Engineer: How does a nanobody cover a site where greasy side chains lie among polar and charged ones, all of which lose water when buried? The target is a VOC family protein from Streptomyces.

Target: MPHDITRLRHVGHVVSDMSQAIALYRRLGFHVPPPGVPALAPREGAAPEPFGAANTHADLSRSFVELVTPLKPGNAEGLSPDALIVPLQASPEKLPLLMSRIGETSAQLGEWRDRFEGLHILMFSSPDVDGTANRLTAAGVGHGGVNTVGRPVETPNGVRTEPVRPGAGHPPDQGRPPGPAAR

Starting nanobody: QVKLEESGGGSVQTGGSLRLTCAASGRISENYAFGWFRQAPGKEREFVSGILWSLGVTGYADSVKGRFTISRDNAKNTVDLQMNSLKPEDTAIYYCAASESLLFFFFVSSYGYWGQGTQVTVSS

The two are predicted to dock like this:
């Protein structure tokens, strides 16, 4: 099917110095909120520690630039004092799986950053995500499959697909309420 | 594809309680995250609470921790937010949102599916 990828949703900028990157985007005229980072207890009873990666975004009218930096375990150096630290609560049996999933993402971001700082993530929309996934598989293009939001397929620029829904499926503009879900 | 409908909003006095329900219909997979966000007039939309569907992992904004509880019902495909000890500063439109991403479920930008919102008003 020709032209089944219909929109650029957002791009992801992997950076080494989150505070410097935020300052640059603000000087360019973007609204960039403070970064956020998940926090996990390394063991039962321990205090949560920042883990995985920190993220924020520079907003556009219909898309955004994601700013993301991998973190070493327990290390939030380079984040501003106003960073949003969100402790995650998980049962002891689920915690290792959660840590593994976050750790894999952090490792991938680290590998990308170590090659160069820049745009590693491209997020696109398709009206038929299953059809797009099948076409990519048939063409030998690696991808994470349907439902792998946040796991971009690596290319020189990183590629990812998501479904397109009329009147819905976009993050709301910061100054407007979300529109009604189109169905 | 997921459709979200919020209910349970309304007016209460300081110290009161409300329970918000987000009914999800359509395809839900183990990788979905659900979040509640709120927006007061003249302010940016802010994270309130989130839950990872399959793992049951939760997170709360500091301002609501200990007062609000997020939960899910797999049989009904609902995500609830129990709001206790309500304060006037909790007054806002509350939005339910869903994402196919497990990481950073506490950011607006992570969410691709949104409900229409429900008003919560807490009077002195």
């Amino acid at each position: 099917m020709p032209h089944d990828i219909t929109r650029l949703r957002h791009v992801g900028h992997v950076v080494s110095d989150m505070s410097q990157a935020i300052a640059l985007y603000r000087r360019l005229g973007f609204h960039v909120p403070p970064p956020g980072v998940p926090a996990l207890a390394p063991r039962e009873g321990a205090a949560p520690e920042p883990f995985g990666a920190a993220n924020t975004h520079a907003d556009l009218s219909r898309s955004f630039v994601e700013l993301v930096t991998p973190l070493k375990p327990g290390n939030a150096e380079g984040l501003s004092p106003d960073a949003l630290i969100v402790p995650l609560q998980a049962s002891p049996e689920k915690l290792p799986l959660l840590m593994s999933r976050i750790g894999e993402t952090s490792a991938q971001l680290g590998e990308w950053r170590d090659r160069f700082e820049g745009l590693h993530i491209l997020m696109f929309s398709s009206p038929d995500v299953d059809g797009t996934a099948n076409r990519l598989t048939a063409a030998g293009v690696g991808h994470g499959g349907v439902n792998t939001v946040g796991r971009p397929v690596e290319t020189p620029n990183g590629v990812r697909t998501e479904p397109v829904r009329p009147g819905a499926g976009h993050p709301p503009d910061q100054g407007r309420p979300p529109g009604p879900a189109a169905r | 594809q997921v459709k979200l409908e919020e209910s349970g909003g309304g007016s209460v006095q300081t110290g009161g309680s409300l329970r918000l329900t987000c009914a999800a219909s359509g395809r839900i997979s183990e990788n979905y995250a659900f979040g509640w966000f709120r927006q007061a007039p003249g302010k940016e939309r802010e994270f309130v609470s989130g839950i990872l569907w399959s793992l049951g992992v939760t997170g709360y904004a500091d301002s609501v921790k200990g007062r609000f509880t997020i939960s899910r019902d797999n049989a009904k495909n609902t995500v609830d937010l129990q709001m206790n000890s309500l304060k006037p500063e909790d007054t806002a439109i509350y939005y339910c949102a869903a994402s196919e991403s497990l990481l950073f479920f506490f950011f607006v930008s992570s969410y691709g599916y949104w409900g229409q919102g429900t008003q919560v008003t807490v009077s002195s």

Analyst: It has to match that mixed chemistry. Every structure and binding effect here is computed, not measured. Numbering is sequential along each chain, with no antibody scheme.

Engineer: What comes of swapping the binder's Ser29 to Trp in CDR1 and Phe107 to Asn in CDR3?

Analyst: Ser29 touches target Asn147, and Phe107 lies against target Pro35, Gly36 and Asn55. The variant is predicted to bind more tightly and becomes the best design so far. Trp29 spans target Val146 to Thr148, while Asn107 hydrogen-bonds to target Asn55 and His57. An amide may suit those polar neighbors, though either swap could be responsible.

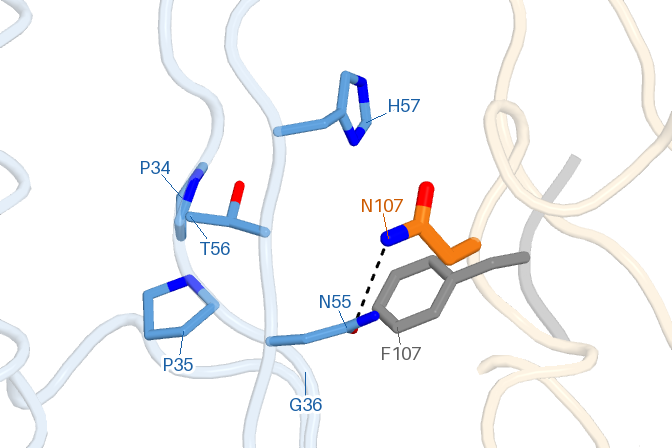
Phe107 to Asn near target Asn55 and His57, with the old side chain gray, the new orange and target residues blue. Dashes in these pictures mark polar contacts in a single prediction; the discussion ignores those that don't recur across predictions.

Engineer: And Gly59 to Val, Glu100 to Lys, Phe104 to Ile and Ser109 to Phe together?

Analyst: Gly59 grazes target Val86, Glu100 pairs with target Arg9, Phe104 covers target Ala53 to Asn55 and Val68, and Ser109 hydrogen-bonds to target His57. This is computed to be strongly unfavorable and is dropped. No reliable pose emerges, so contacts cannot assign blame.

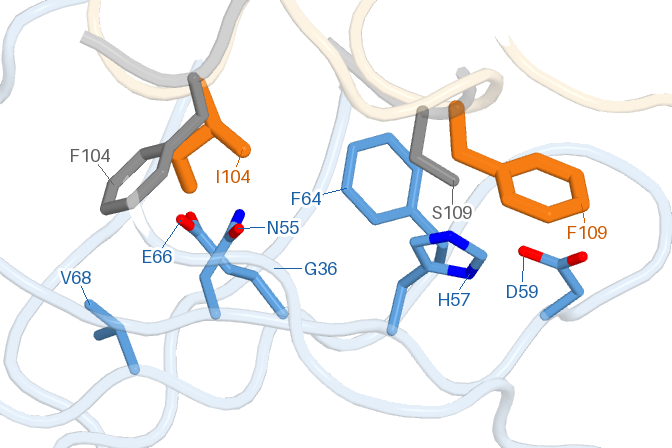
Phe104 to Ile and Ser109 to Phe, with target Asn55, His57 and Val68.

Engineer: What about Thr58 to Tyr in CDR2?

Analyst: Thr58 hydrogen-bonds to target Gln89, backbone to backbone. The modelled interaction hardly changes, so Thr stays. Tyr keeps that bond, which needs no particular side chain, and leans on Gln89 without evident benefit.

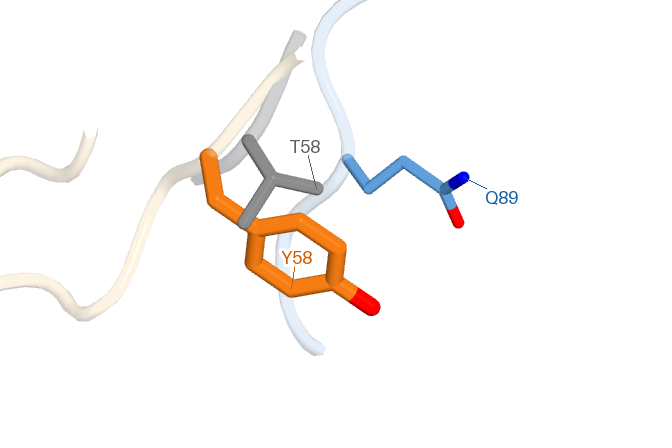
Thr58 to Tyr beside target Gln89.

Engineer: Glu100 to Leu with Leu103 to Phe?

Analyst: Glu100 bonds to target Arg9 and Gln174, and Leu103 rests on target helix residues Ile102 and Thr105. The variant is level by the score and is not kept. Leu100 loses the salt bridge, and Phe103 meets target Arg101 and Ile102. Either that bridge matters little or the swaps offset each other.

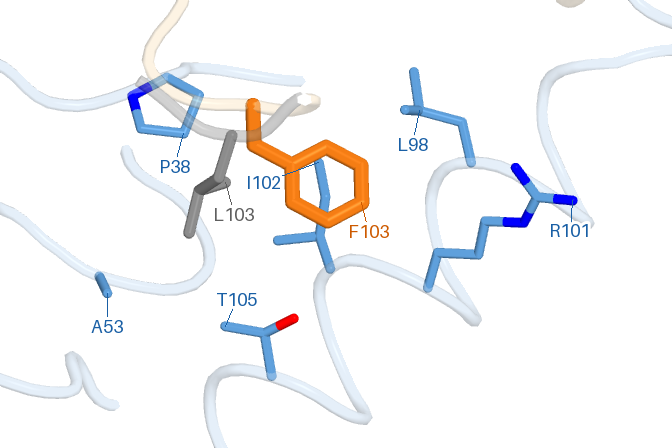
Leu103 to Phe near target Arg101, Ile102 and Thr105.

Engineer: What does Phe104 to Gln do alone?

Analyst: The ring sits on target strand residues Ala53, Ala54, Asn55 and Val68. The swap is predicted to destabilize the complex greatly, so Phe remains. Gln hydrogen-bonds to target Asn55 and Glu66 but leaves the alanines and valine. Those bonds probably cannot repay the lost nonpolar burial.

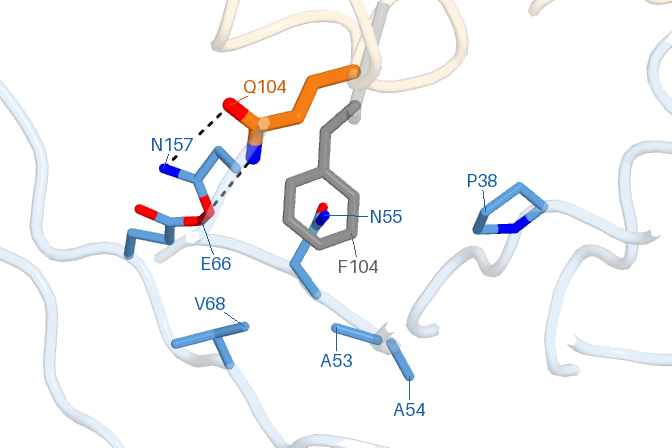
Phe104 to Gln among target Ala53, Asn55, Glu66 and Val68.

Engineer: How about Trp29 to Asp plus Glu100 to Arg?

Analyst: Trp29 covers target Val146 to Thr148, and Glu100 pairs with target Arg9. Predicted binding is about the same, and neither swap is adopted. Asp29 has no lasting contact, and Arg100 moves onto target Val146. Neither old contact seems essential.

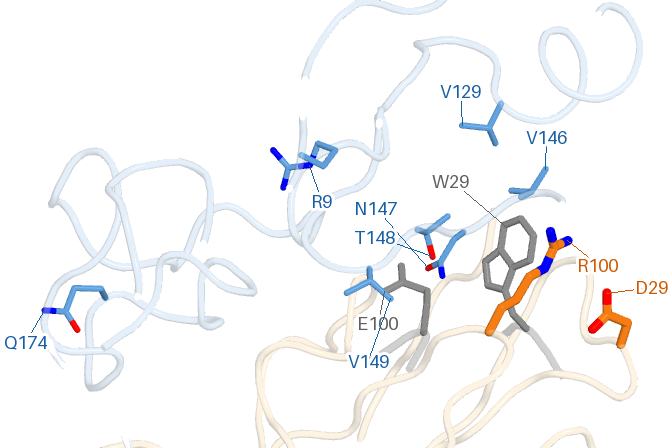
Trp29 to Asp and Glu100 to Arg, with target Arg9, Val146 and Asn147.

Engineer: And Gly112 to Asp in CDR3?

Analyst: Gly112 only brushes target Gln174, Gly175 and Pro177. The swap is predicted to stabilize the complex and joins the best design so far. Asp112 forms salt bridges with target Arg9 and Arg151, so charge pairing is the likely gain. The pose also shifts, leaving binder Trp29 without a steady partner and Glu100 away from target Arg9.

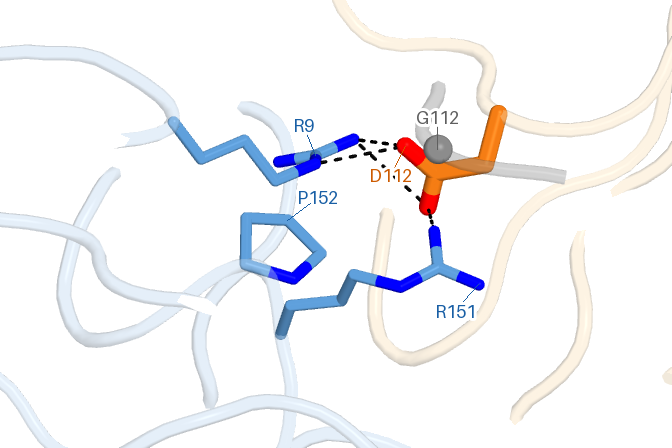
Gly112 to Asp near target Arg9 and Arg151.

Engineer: What about Arg27 to Leu in CDR1?

Analyst: Arg27 pairs with target Asp130 in the starting design but has no persistent contact by now. The modelled interaction gets weaker, so Arg stays. Leu finds no partner either, and binder Ser109 loses its hydrogen bond to target His57 as the pose moves. Contacts at position 27 do not explain the result.

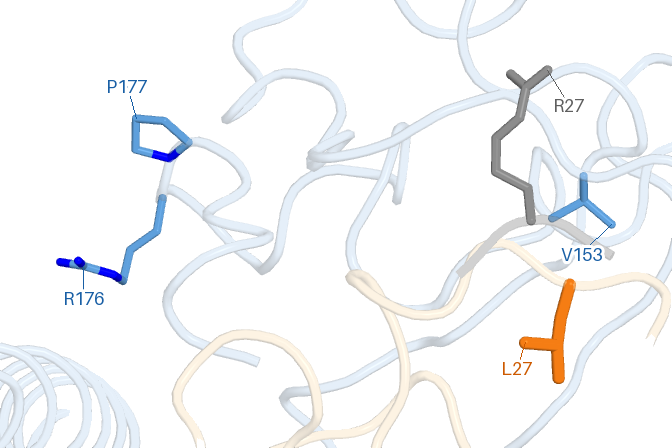
Arg27 to Leu with target Val153, Arg176 and Pro177.

Engineer: Trp29 to Thr with Val57 to Gln?

Analyst: Trp29 is unengaged, while Val57 in CDR2 nestles against target Leu88 and Leu98. This variant is predicted to bind much more weakly and is discarded. Thr29 touches target Asn147, and Gln57 meets target Gln89, Ala90 and Leu98. A longer, polar side chain may fit poorly by the leucines, but the swaps are not separated.

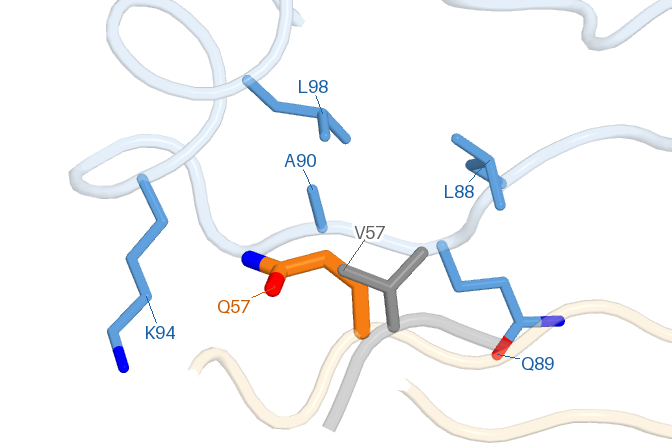
Val57 to Gln near target Leu88, Ala90 and Leu98.

Engineer: What happens with Trp29 to Ser and Asn107 to Phe?

Analyst: Trp29 has no steady partner, and Asn107 hydrogen-bonds to target Asn55. Restoring these starting residues is far inferior by the score, so both swaps are dropped. Ser29 skims target Thr148, and Phe107 lies on target Gly36 and Asn55. The ring plausibly covers a polar group without replacing its hydrogen bond.

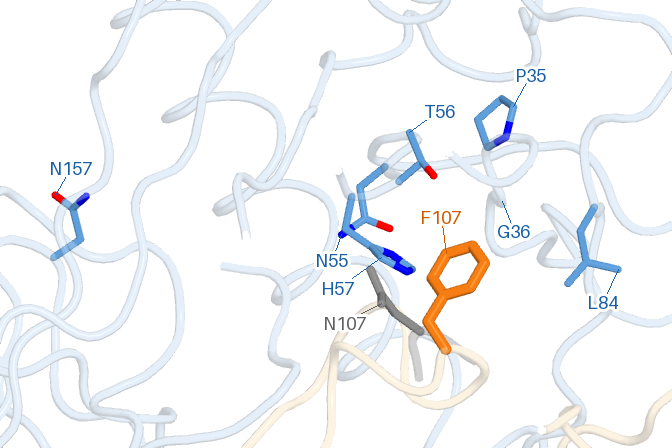
Asn107 to Phe beside target Gly36, Asn55 and His57.

Engineer: Consider Leu55 to Phe, Glu100 to Arg, Phe106 to Ser and Ser109 to Arg.

Analyst: Leu55 grazes the target helix around Leu97, and Glu100 touches target Pro180. Phe106 covers target Gly36 to Pro38 and Val86, while Ser109 hydrogen-bonds to target His57 and Asp59. The set is computed to be neutral and is not kept. Phe55 reaches target Leu97 and Leu98, Arg100 meets target Pro152, and Arg109 pairs with target Asp59, but Ser106 makes little contact. Gains and losses may cancel.

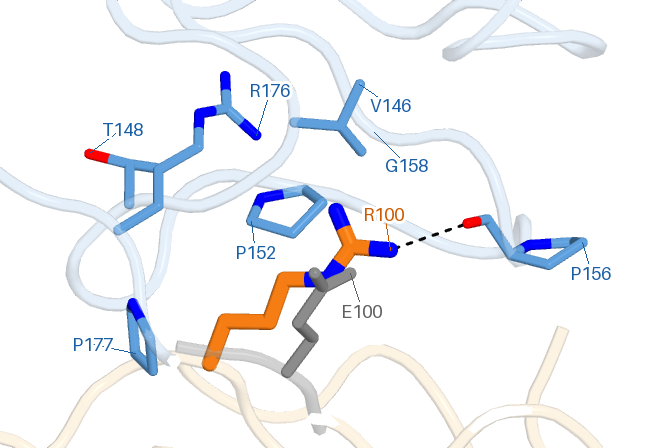
Glu100 to Arg near target Val146 and Pro152.

Engineer: And Trp29 to Asp by itself?

Analyst: Trp29 still holds nothing steadily. Predicted binding is essentially unchanged, and Trp stays. Asp is equally unengaged. That tolerance suggests the earlier paired losses come mainly from Gln57 and Phe107.

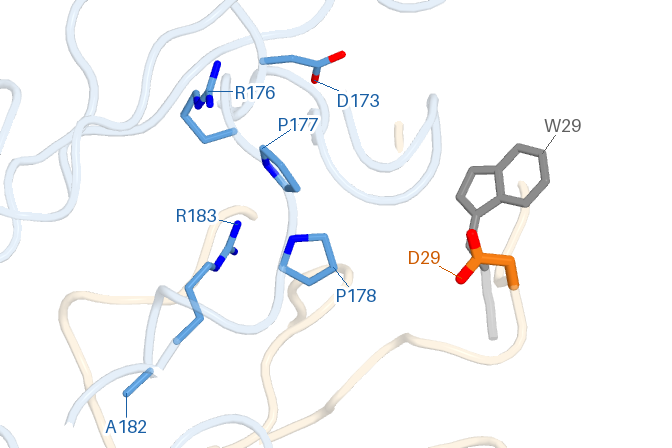
Trp29 to Asp with target Arg176, Pro177 and Arg183.

Engineer: What of Leu55 to Phe, Val57 to Ala, Glu100 to Arg and Ser109 to Arg?

Analyst: Leu55 skims the target helix, Val57 touches target Leu88 and Leu98, Glu100 meets target Pro180, and Ser109 bonds to target His57 and Asp59. The modelled interaction gets stronger, and all four swaps carry forward. Phe55 lies across target Leu97, Leu98 and Arg101, Ala57 touches target Ala90, and Arg100 makes only glancing contact. Arg109 forms a salt bridge with target Asp59, rests on His57 and Phe64, and has a backbone hydrogen bond to target Arg9. Binder Leu52 now covers target Leu88 and Leu98. Helix coverage and charge pairing probably help, though no swap is isolated.

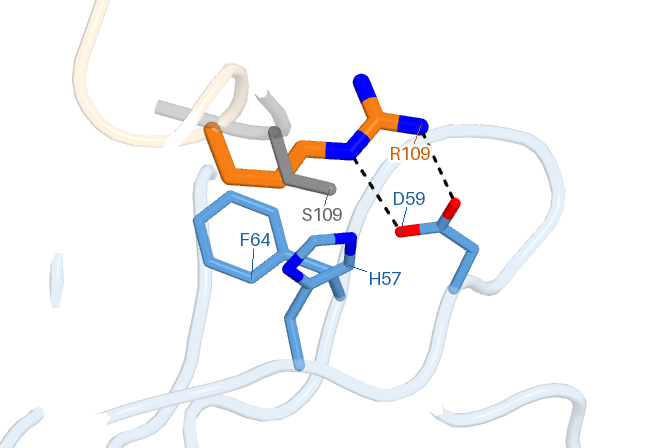
Ser109 to Arg with target His57, Asp59 and Phe64.

Engineer: How does Asp112 to Glu fare?

Analyst: Asp112 pairs with target Arg9 but sits near the like charge of target Asp173. The two are comparable by the score, so Asp remains. Glu keeps the salt bridge, suggesting that charge matters more than length.

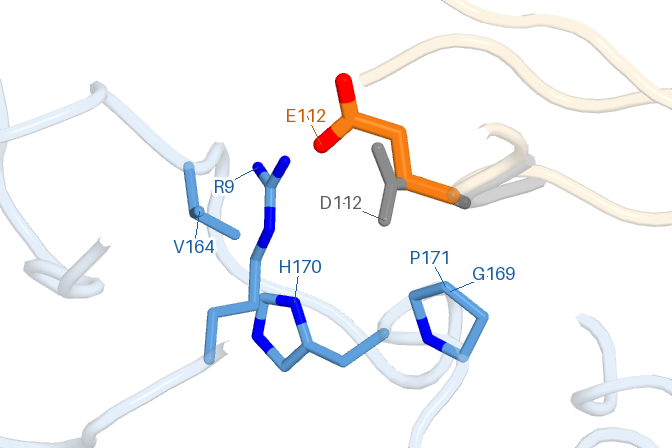
Asp112 to Glu near target Arg9.

Engineer: Leu103 to Pro with Phe106 to Leu?

Analyst: Leu103 touches target Pro38, Ile102 and Thr105, and Phe106 spans target Gly36 to Pro38, Leu84 and Val86. Computed stability barely moves, and the variant is set aside. Pro103 retains target Thr105, while Leu106 retains target Gly36, Val37 and Val86. These patches apparently accept smaller nonpolar residues.

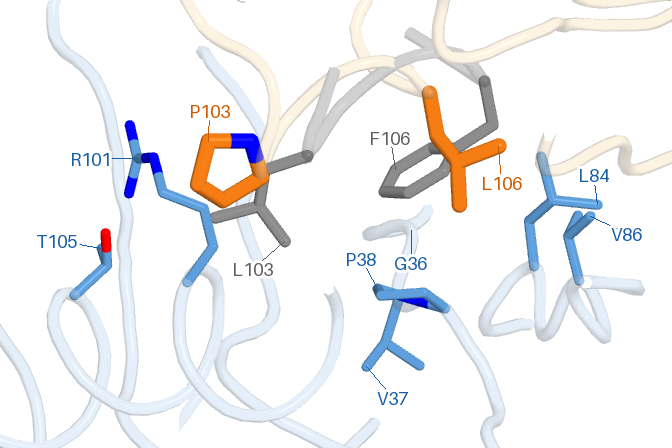
Leu103 to Pro and Phe106 to Leu, with target Val37, Val86 and Thr105.

Engineer: And Asn31 to Asp with Phe106 to Ser?

Analyst: Asn31 in CDR1 brushes target Arg101, and Phe106 covers that same strand patch. The pair is predicted to bind about as tightly and is not adopted. Asp31 still only brushes Arg101, while Ser106 gives up most of the ring's contacts. Binder Leu103 gains target Gly52 and Ala53, which might compensate.

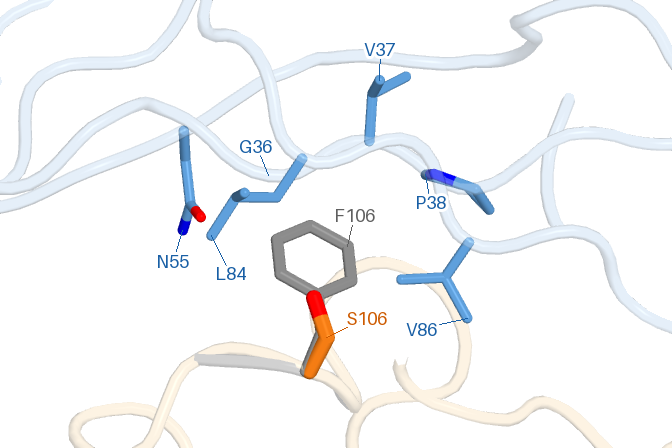
Phe106 to Ser near target Gly36, Pro38 and Val86.

Engineer: Which design comes out best overall?

Analyst: The one carrying Trp29, Phe55, Ala57, Arg100, Asn107, Arg109 and Asp112. It is predicted to bind far more tightly than the start, with a confidently modelled interface.

Final nanobody: QVKLEESGGGSVQTGGSLRLTCAASGRIWENYAFGWFRQAPGKEREFVSGILWSFGATGYADSVKGRFTISRDNAKNTVDLQMNSLKPEDTAIYYCAASRSLLFFFNVRSYDYWGQGTQVTVSS

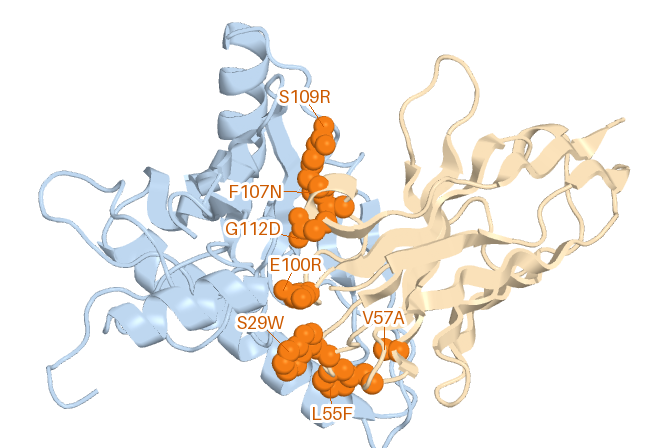
The final complex, with the target pale blue, the binder pale orange and side chains that differ from the start as orange spheres.

Engineer: So what does this target want from a binder?

Analyst: The predictions favor an interface carried by CDR3 and CDR2. Single swaps support Phe104 on the target's Ala53, Ala54 and Val68, and an acid at binder position 112 facing target Arg9. Grouped swaps support Asn107 by target Asn55 and His57, Arg109 by target Asp59, Phe55 on the target helix, and a small nonpolar residue at 57. Binder position 58 contributes through its backbone, while 29, 100, 103 and 106 appear tolerant.

The predictions disfavor Gln104 and, for unclear reasons, Leu27, and they probably disfavor Gln57 and Phe107. They favor keeping nonpolar side chains on the nonpolar patches while giving the neighboring polar groups a hydrogen bond or an opposite charge.